Interviewer: How does a nanobody grip a sheet of strands where acidic side chains lie interspersed with lysines? That is the problem posed by this PepSY domain-containing protein from Pseudomonadota.

The target is: MHKTKTLLLTGILSLFSTAAFASPVPSEIYKPIGARTVKAHHQGSGEFEYEADLPSKRISIPSLAEKVIAYARSHGFQIVESKIKHDDADLKFKRGNQELDVSIEDKGHRIEYKADLDLDNH

The starting nanobody is: QVQLVESGGGLVQPGGSLRLSCAASGFDLRFFQMIWVRQAPGKGPEWIAYIRRGRSVIRDDSTKGRFTISRDNAKNTLYLQMTSLKPEDTALYYCARAHHLKGKIDYRGPGTQVTVSS

Modelled complex:
Amino acid sequence: MHKTKTLLLTGILSLFSTAAFASPVPSEIYKPIGARTVKAHHQGSGEFEYEADLPSKRISIPSLAEKVIAYARSHGFQIVESKIKHDDADLKFKRGNQELDVSIEDKGHRIEYKADLDLDNH
Amino acid sequence: QVQLVESGGGLVQPGGSLRLSCAASGFDLRFFQMIWVRQAPGKGPEWIAYIRRGRSVIRDDSTKGRFTISRDNAKNTLYLQMTSLKPEDTALYYCARAHHLKGKIDYRGPGTQVTVSS
């Protein structure tokens, strides 16, 4: 029996708190059609977090990942890393010093869609 | 293929210093969140320091500033600077690449042993 320790995002992302309401989602982040927004807010330091849920089987994860890639490219992003499986996709993009991460995961009854846009504020 | 290889461990007296290195290959270190983890015999793994993608240096609060994580993007290498070492710092130290959005380790290295003893 093995215990898997999940790395938590505590620390860096929680150093700056923003107001509690949802903020407008930056145009750089692809929003899947029919997705229900769970989280949409600034994290300070130029980061924006977006999380949404989709009904299971609305779209395949590879198909959704392809739409995300095309959308990111149309906004000037280049692929840094792309891992696409039937039930999971991890996408990382760059645009100069700016970064866009997208994670798509099949949770059984829903598809979890997460994006993190990091715009360089230095 | 992704690979992480640690070095710089060894035997050191209490109060001493060590600099651990983690050489990364198969990916560009600067675009990923990286961590140092330690595991003492008979204990669970302990997350001791991490550095965000695109950031330069972070001091670890759990060691009251004794440990500092940094990276050299040109060498694609992560560092852990350890000072004022104590016997309780004795452990296997390894670096890992974290998946920021999923909160889990993607890849880890085999580790380097640090032993603090008189």

Designer: Covering charged groups costs them their contact with water, so a binder has to offer something in return. Every structure and binding effect here is a model's prediction, plausible perhaps, but unmeasured. Residues are numbered sequentially along each chain, without an antibody scheme.

Interviewer: What does Arg97→Asp do in the binder's CDR3?

Designer: Predicted affinity is far lower. Arg97 forms a salt bridge with target Glu81, though it also lies near target Lys83. With aspartate, no reliable binding arrangement emerges, possibly because one acid now faces another.

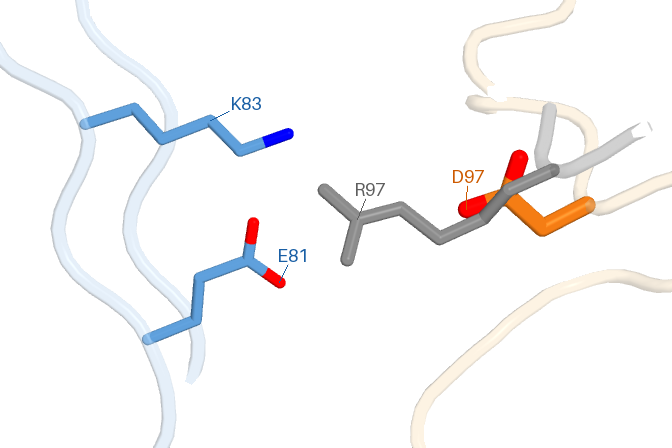
Arg97→Asp beside target Glu81 and Lys83, with the old side chain gray, the new one orange and target residues blue. Throughout, dashed lines are the polar contacts of just the one model drawn; a bond that most other predictions lack is treated as absent in the text.

Interviewer: And Phe31→Tyr, in CDR1?

Designer: It is level with the start by the score and is not kept. Either ring rests against target Val80 and Lys94, while the backbone hydrogen-bonds to target Lys92. Tyrosine also reaches target Glu99, without evident benefit.

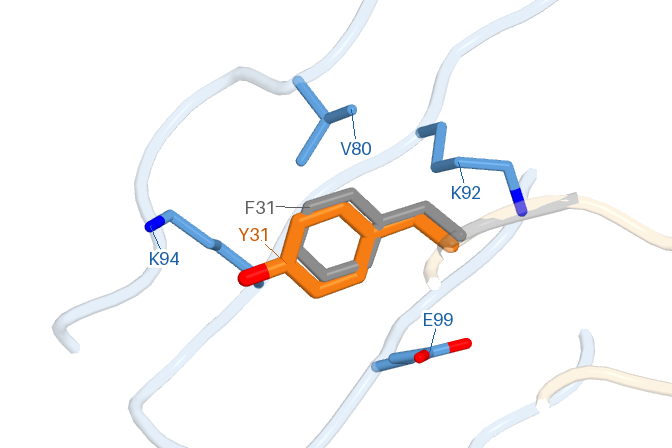
Phe31→Tyr with target Val80, Lys92, Lys94 and Glu99.

Interviewer: How about Lys104→Trp/Tyr107→Trp in CDR3?

Designer: That candidate underperforms badly in silico. Lys104 has no lasting target contact, whereas Tyr107 hydrogen-bonds to target Lys83. The mutant cannot be placed with confidence. Added bulk or the missing hydroxyl could be responsible, but the mutations cannot be judged separately.

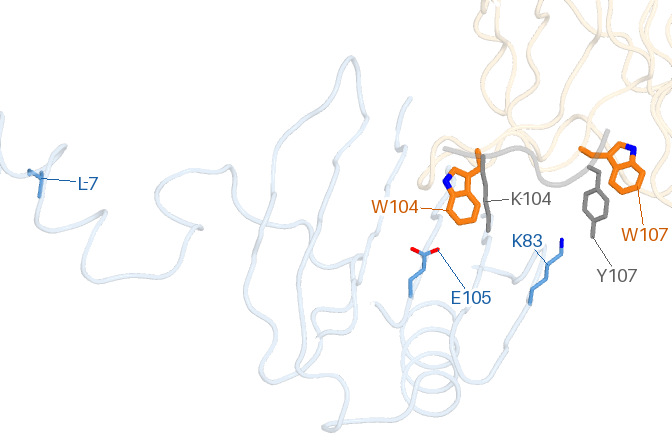
Lys104→Trp/Tyr107→Trp with target Leu7, Lys83 and Glu105.

Interviewer: What happens with Arg55→Asn in CDR2?

Designer: Predicted affinity is about the same, so the starting design stays. A salt bridge to target Asp118 and a hydrogen bond to target His122 disappear, and the binder shifts. Those contacts seem dispensable.

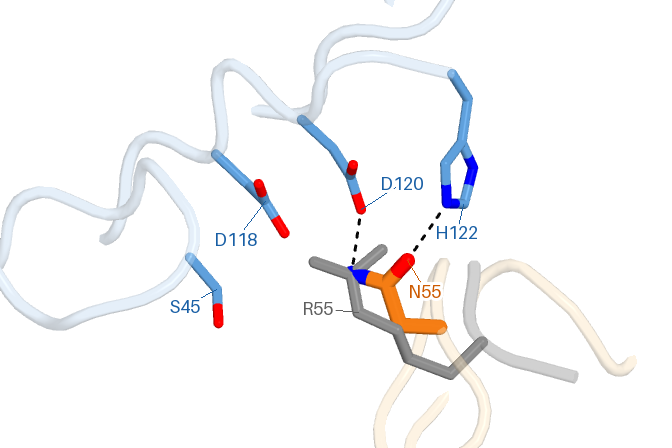
Arg55→Asn with target Ser45, Asp118, Asp120 and His122.

Interviewer: And Phe32→Arg/Arg53→Thr, spanning CDR1 and CDR2?

Designer: It is far inferior by the score. Phe32 lies against target Glu81 and Lys92, and Arg53 pairs with target Glu47, Glu99, Asp101 and Asp116. Replacing both leaves the complex uncertain, and either loss might explain it.

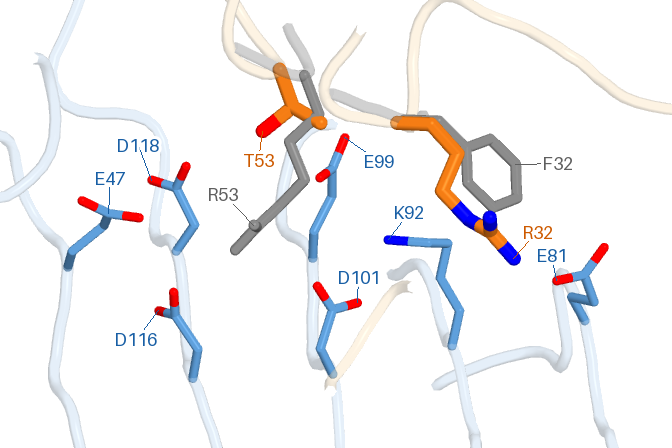
Phe32→Arg/Arg53→Thr laid onto the earlier pose, with target residues including Glu47, Glu81, Lys92 and Glu99.

Interviewer: What about Ser56→Ala in CDR2?

Designer: It outperforms the start in silico and becomes the best design so far. Neither side chain keeps contact with the target. Elsewhere, binder Phe32 gains packing against target Val80, and binder Arg53 against target Asp118, so the benefit may be indirect, through how the loops settle.

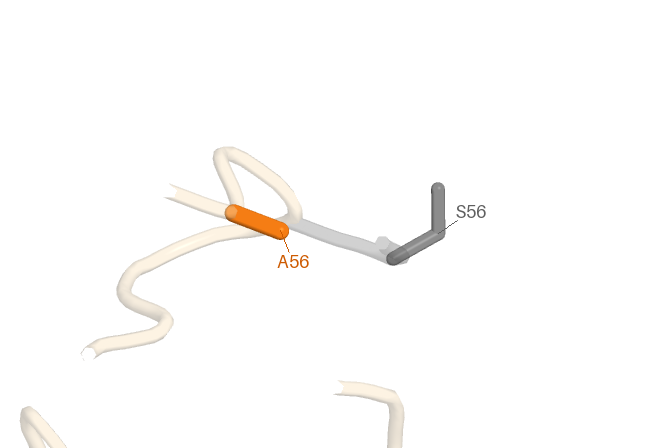
Ser56→Ala, with the old binder laid onto the new pose and no target residue near enough to draw.

Interviewer: With Ala56 carried forward, what does Arg97→Tyr do?

Designer: It is expected to reduce affinity sharply. Tyrosine only grazes target Glu81 and Lys83, giving up the salt bridge, and binder His99 loses its hydrogen bond to target Asp90. New salt bridges from binder Arg55 do not compensate.

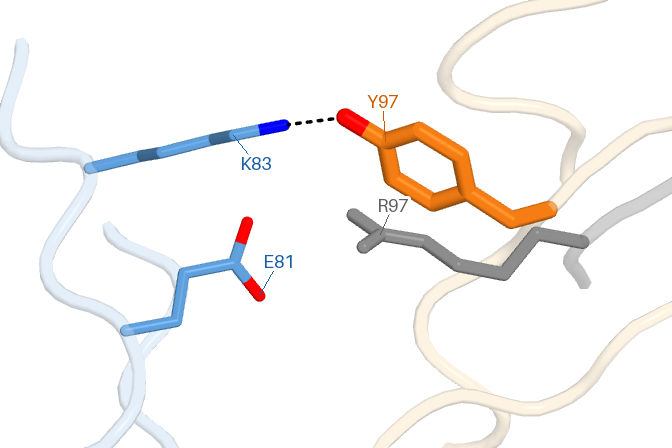
Arg97→Tyr with target Glu81 and Lys83.

Interviewer: And His99→Tyr, further along CDR3?

Designer: It ties in silico and is set aside. Tyrosine trades the hydrogen bond with target Asp90 for one with Glu81, while resting against the target's Asp90 and Lys92. Binder Lys102 gains hydrogen bonds to the target backbone, yet the extra contacts bring no net advantage.

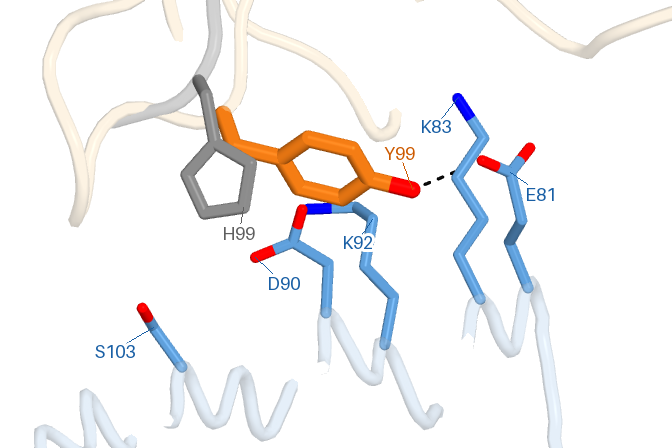
His99→Tyr with target Glu81, Lys83, Asp90, Lys92 and Ser103.

Interviewer: How does Phe32→Met fare?

Designer: Predicted affinity is lower. The ring spans target Val80, Glu81 and Lys92, while methionine retains only Lys92. A flexible hydrophobic chain apparently cannot replace a broad, flat face.

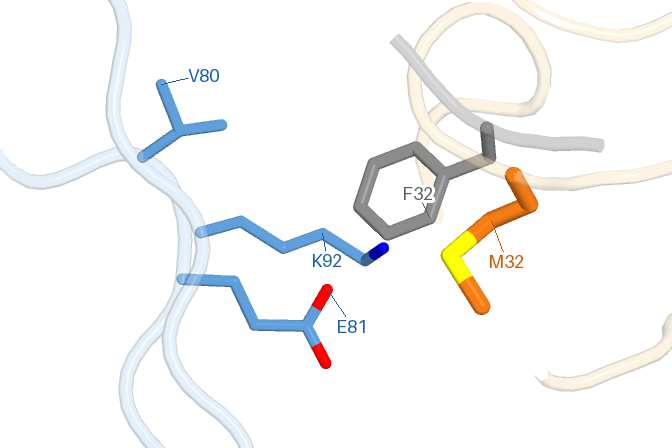
Phe32→Met with target Val80, Glu81 and Lys92.

Interviewer: And Phe32→Ser?

Designer: That is much inferior by the score. Serine holds none of the ring's contacts, probably because it is too short to cover the target's Val80 and the carbon stems of Glu81 and Lys92.

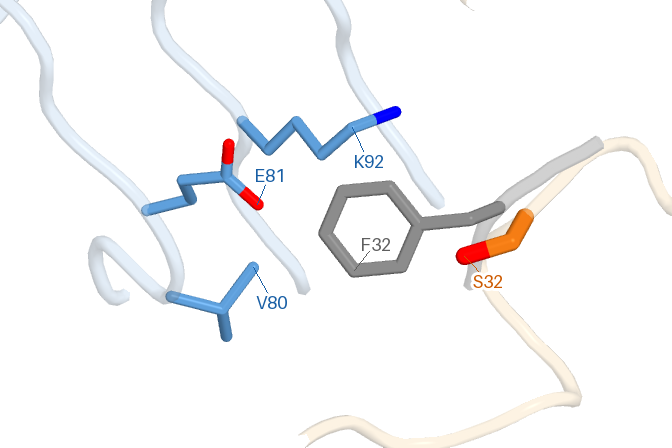
Phe32→Ser beside target Val80, Glu81 and Lys92.

Interviewer: What comes of Arg30→Leu/Arg53→Leu?

Designer: Predicted affinity is much lower. In CDR1, Leu30 removes a positive charge near target Lys94 and makes no stable contact. Leu53 lies against target Glu99, Asp118 and His122 but forfeits arginine's salt bridges, and binder Phe31 loses some packing. The lost bridges are a plausible cause, though this pair does not isolate them.

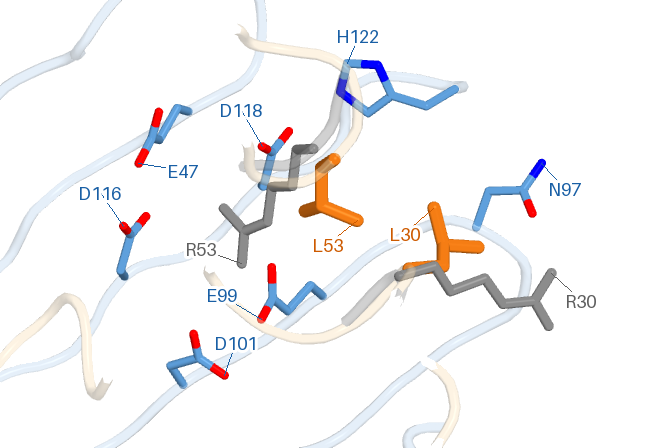
Arg30→Leu/Arg53→Leu with target residues including Glu47, Glu99, Asp118 and His122.

Interviewer: What about Arg97→Gly?

Designer: It underperforms heavily in silico. Glycine offers target Glu81 no partner, and binder Phe32 slips off target Val80. Since acidic, aromatic and minimal replacements all fare poorly, a long, positive side chain seems to matter here.

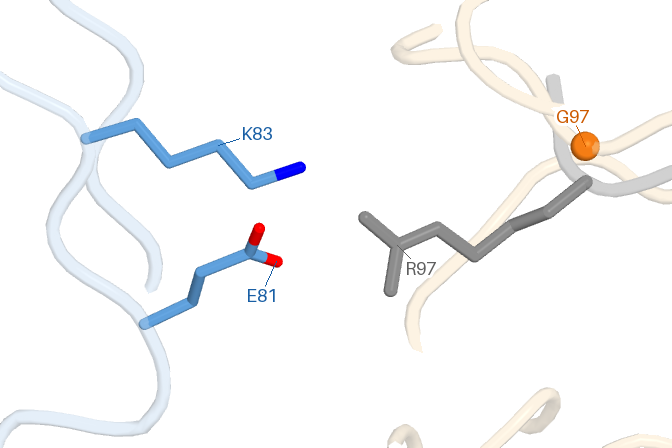
Arg97→Gly with target Glu81 and Lys83.

Interviewer: And Arg53→Tyr?

Designer: This mutation is expected to reduce affinity. Arginine pairs with the target's Glu47, Glu99, Asp101, Asp116 and Asp118. Tyrosine leans on target Asp118 and His122, presumably leaving that acidic cluster short of a countercharge.

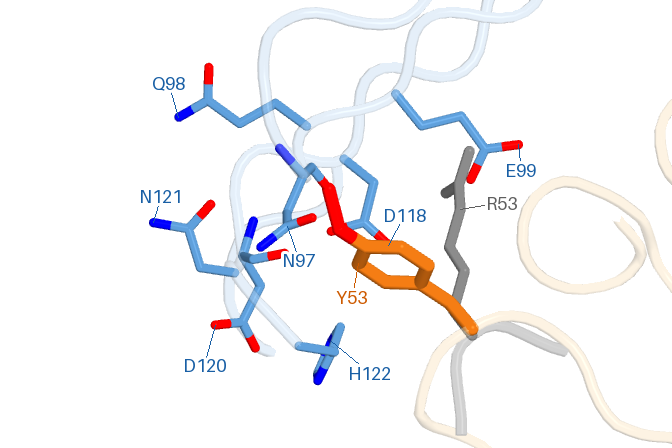
Arg53→Tyr with target residues including Glu99, Asp118, Asp120 and His122.

Interviewer: What does Phe32→Asp give?

Designer: Predicted affinity is far lower. Aspartate forms a salt bridge with target Lys92, but sits near the like charge of target Glu81. The ring's packing is gone, and binder Phe31 loses target Val80. Pairing with one charge seems poor compensation when its neighbor repels.

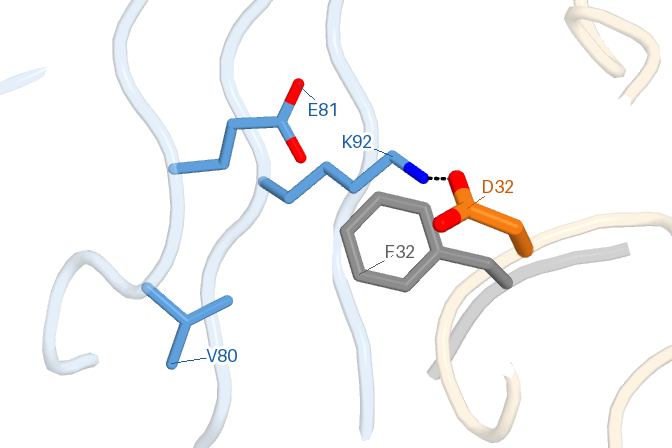
Phe32→Asp with target Val80, Glu81 and Lys92.

Interviewer: And Arg53→Met?

Designer: It is inferior by the score. Methionine keeps the packing against target Glu99 and Asp118, and its backbone hydrogen-bonds to target His122, but arginine's salt bridges vanish. Length without charge appears insufficient.

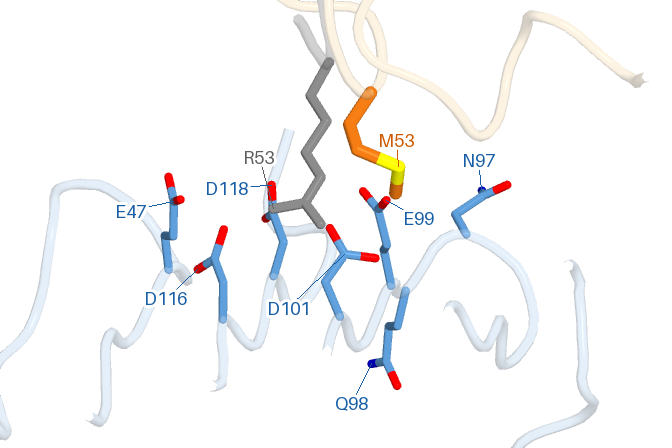
Arg53→Met with target residues including Glu47, Glu99, Asp101, Asp116 and Asp118.

Interviewer: How does Phe31→Tyr/Gly54→Lys fare?

Designer: It is expected to enhance affinity, making it the best design so far. The binder shifts, and Lys54 in CDR2 forms a salt bridge with target Asp120, where glycine had no regular partner. Tyr31 keeps the ring's contacts and adds a hydrogen bond to target Lys94. Tyrosine alone is neutral in the starting design, which points toward lysine or the combination, but lysine is never assessed alone.

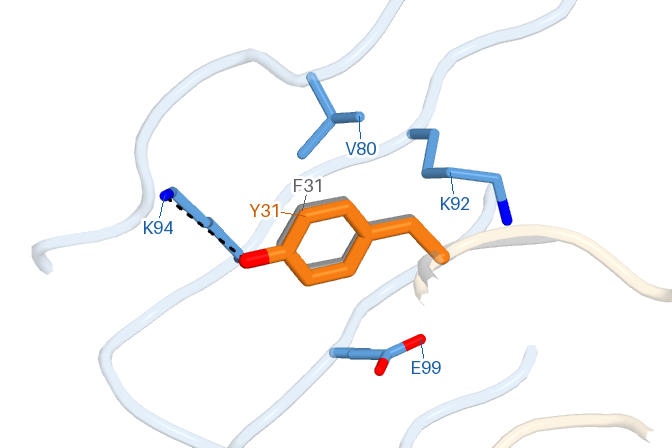
Phe31→Tyr with target Val80, Lys92, Lys94 and Glu99, the old binder laid onto the new pose.

Interviewer: Keeping both, what does His99→Asn do?

Designer: Predicted affinity is higher, and this becomes the best design so far. Asparagine preserves the hydrogen bond to target Asp90 without histidine's packing. The pose moves, and binder His100 comes against target Asp101. A smaller side chain may let CDR3 seat more comfortably.

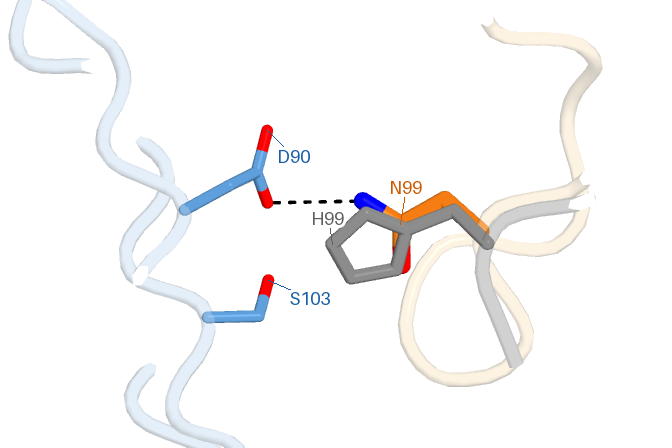
His99→Asn with target Asp90 and Ser103.

Interviewer: And Tyr31→Arg/Phe32→His on that design?

Designer: The candidate underperforms in silico. Arg31 still touches target Val80 but puts a positive charge beside target Lys94, in place of tyrosine's hydrogen bond. His32 hydrogen-bonds to target Glu81 and loses Val80, while binder Arg97 loses its salt bridge. The blame cannot be divided between the mutations.

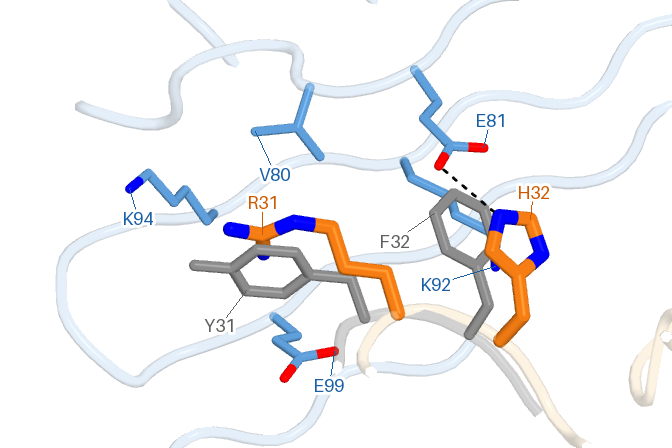
Tyr31→Arg/Phe32→His with target Val80, Glu81, Lys92, Lys94 and Glu99.

Interviewer: What about Asn99→Val?

Designer: Predicted affinity is essentially unchanged, so Asn99 stays. Valine rests against target Asp90 instead of hydrogen-bonding to it. Binder Asp106 gains a salt bridge with target Lys83 but nears target Glu81, and binder His100 leaves target Asp101. Compact size may count for more here than the hydrogen bond.

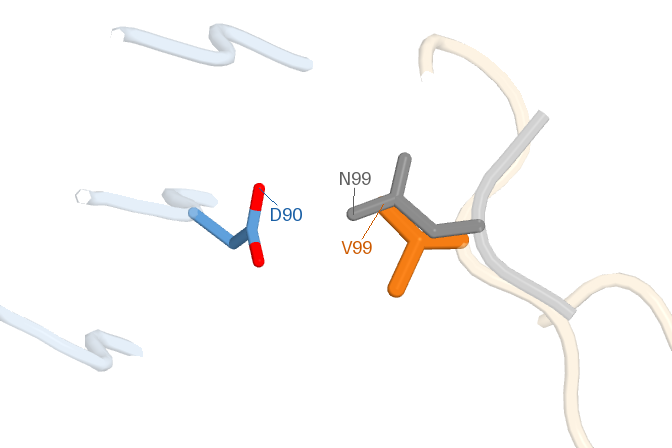
Asn99→Val with target Asp90.

Interviewer: Which design is best overall?

Designer: The one carrying Phe31→Tyr/Gly54→Lys/Ser56→Ala/His99→Asn. It is far superior to the start by the score, and its interface is predicted with confidence.

Its sequence is: QVQLVESGGGLVQPGGSLRLSCAASGFDLRYFQMIWVRQAPGKGPEWIAYIRRKRAVIRDDSTKGRFTISRDNAKNTLYLQMTSLKPEDTALYYCARANHLKGKIDYRGPGTQVTVSS

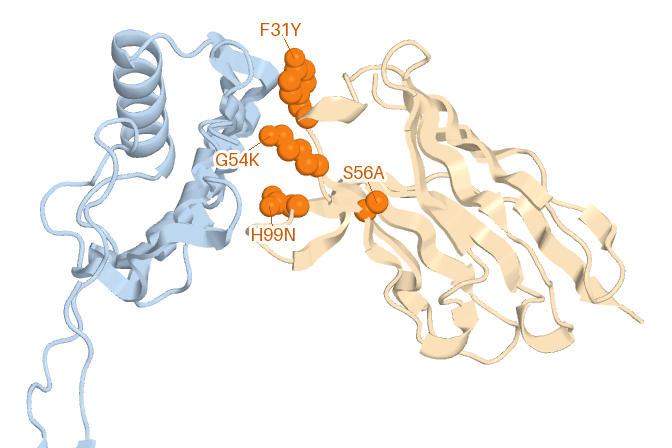
The final complex, with the target pale blue, the binder pale orange and side chains that differ from the start as orange spheres.

Interviewer: So what does this target want from a binder?

Designer: The predictions favor long, positive side chains facing its acids: Arg53 in the cluster around target Glu99, Asp101 and Asp116, Arg97 at target Glu81, and probably Lys54 at target Asp120. They favor aromatic rings over the target's Val80, Lys92 and Lys94, with phenylalanine at binder position 32 and phenylalanine or tyrosine at 31. Compact residues suit binder positions 56 and 99, with alanine at the former and asparagine or valine at the latter.

The binder's Arg52, His100, Leu101, Lys102 and Tyr107 complete the modelled interface, though no mutation isolates their worth. The predictions argue against removing the charge at binder position 53 or 97, giving up the ring at 32, or placing tryptophans at both 104 and 107. They also suggest checking the neighbors of any new charge, because on this surface an attractive partner often lies beside a repulsive one.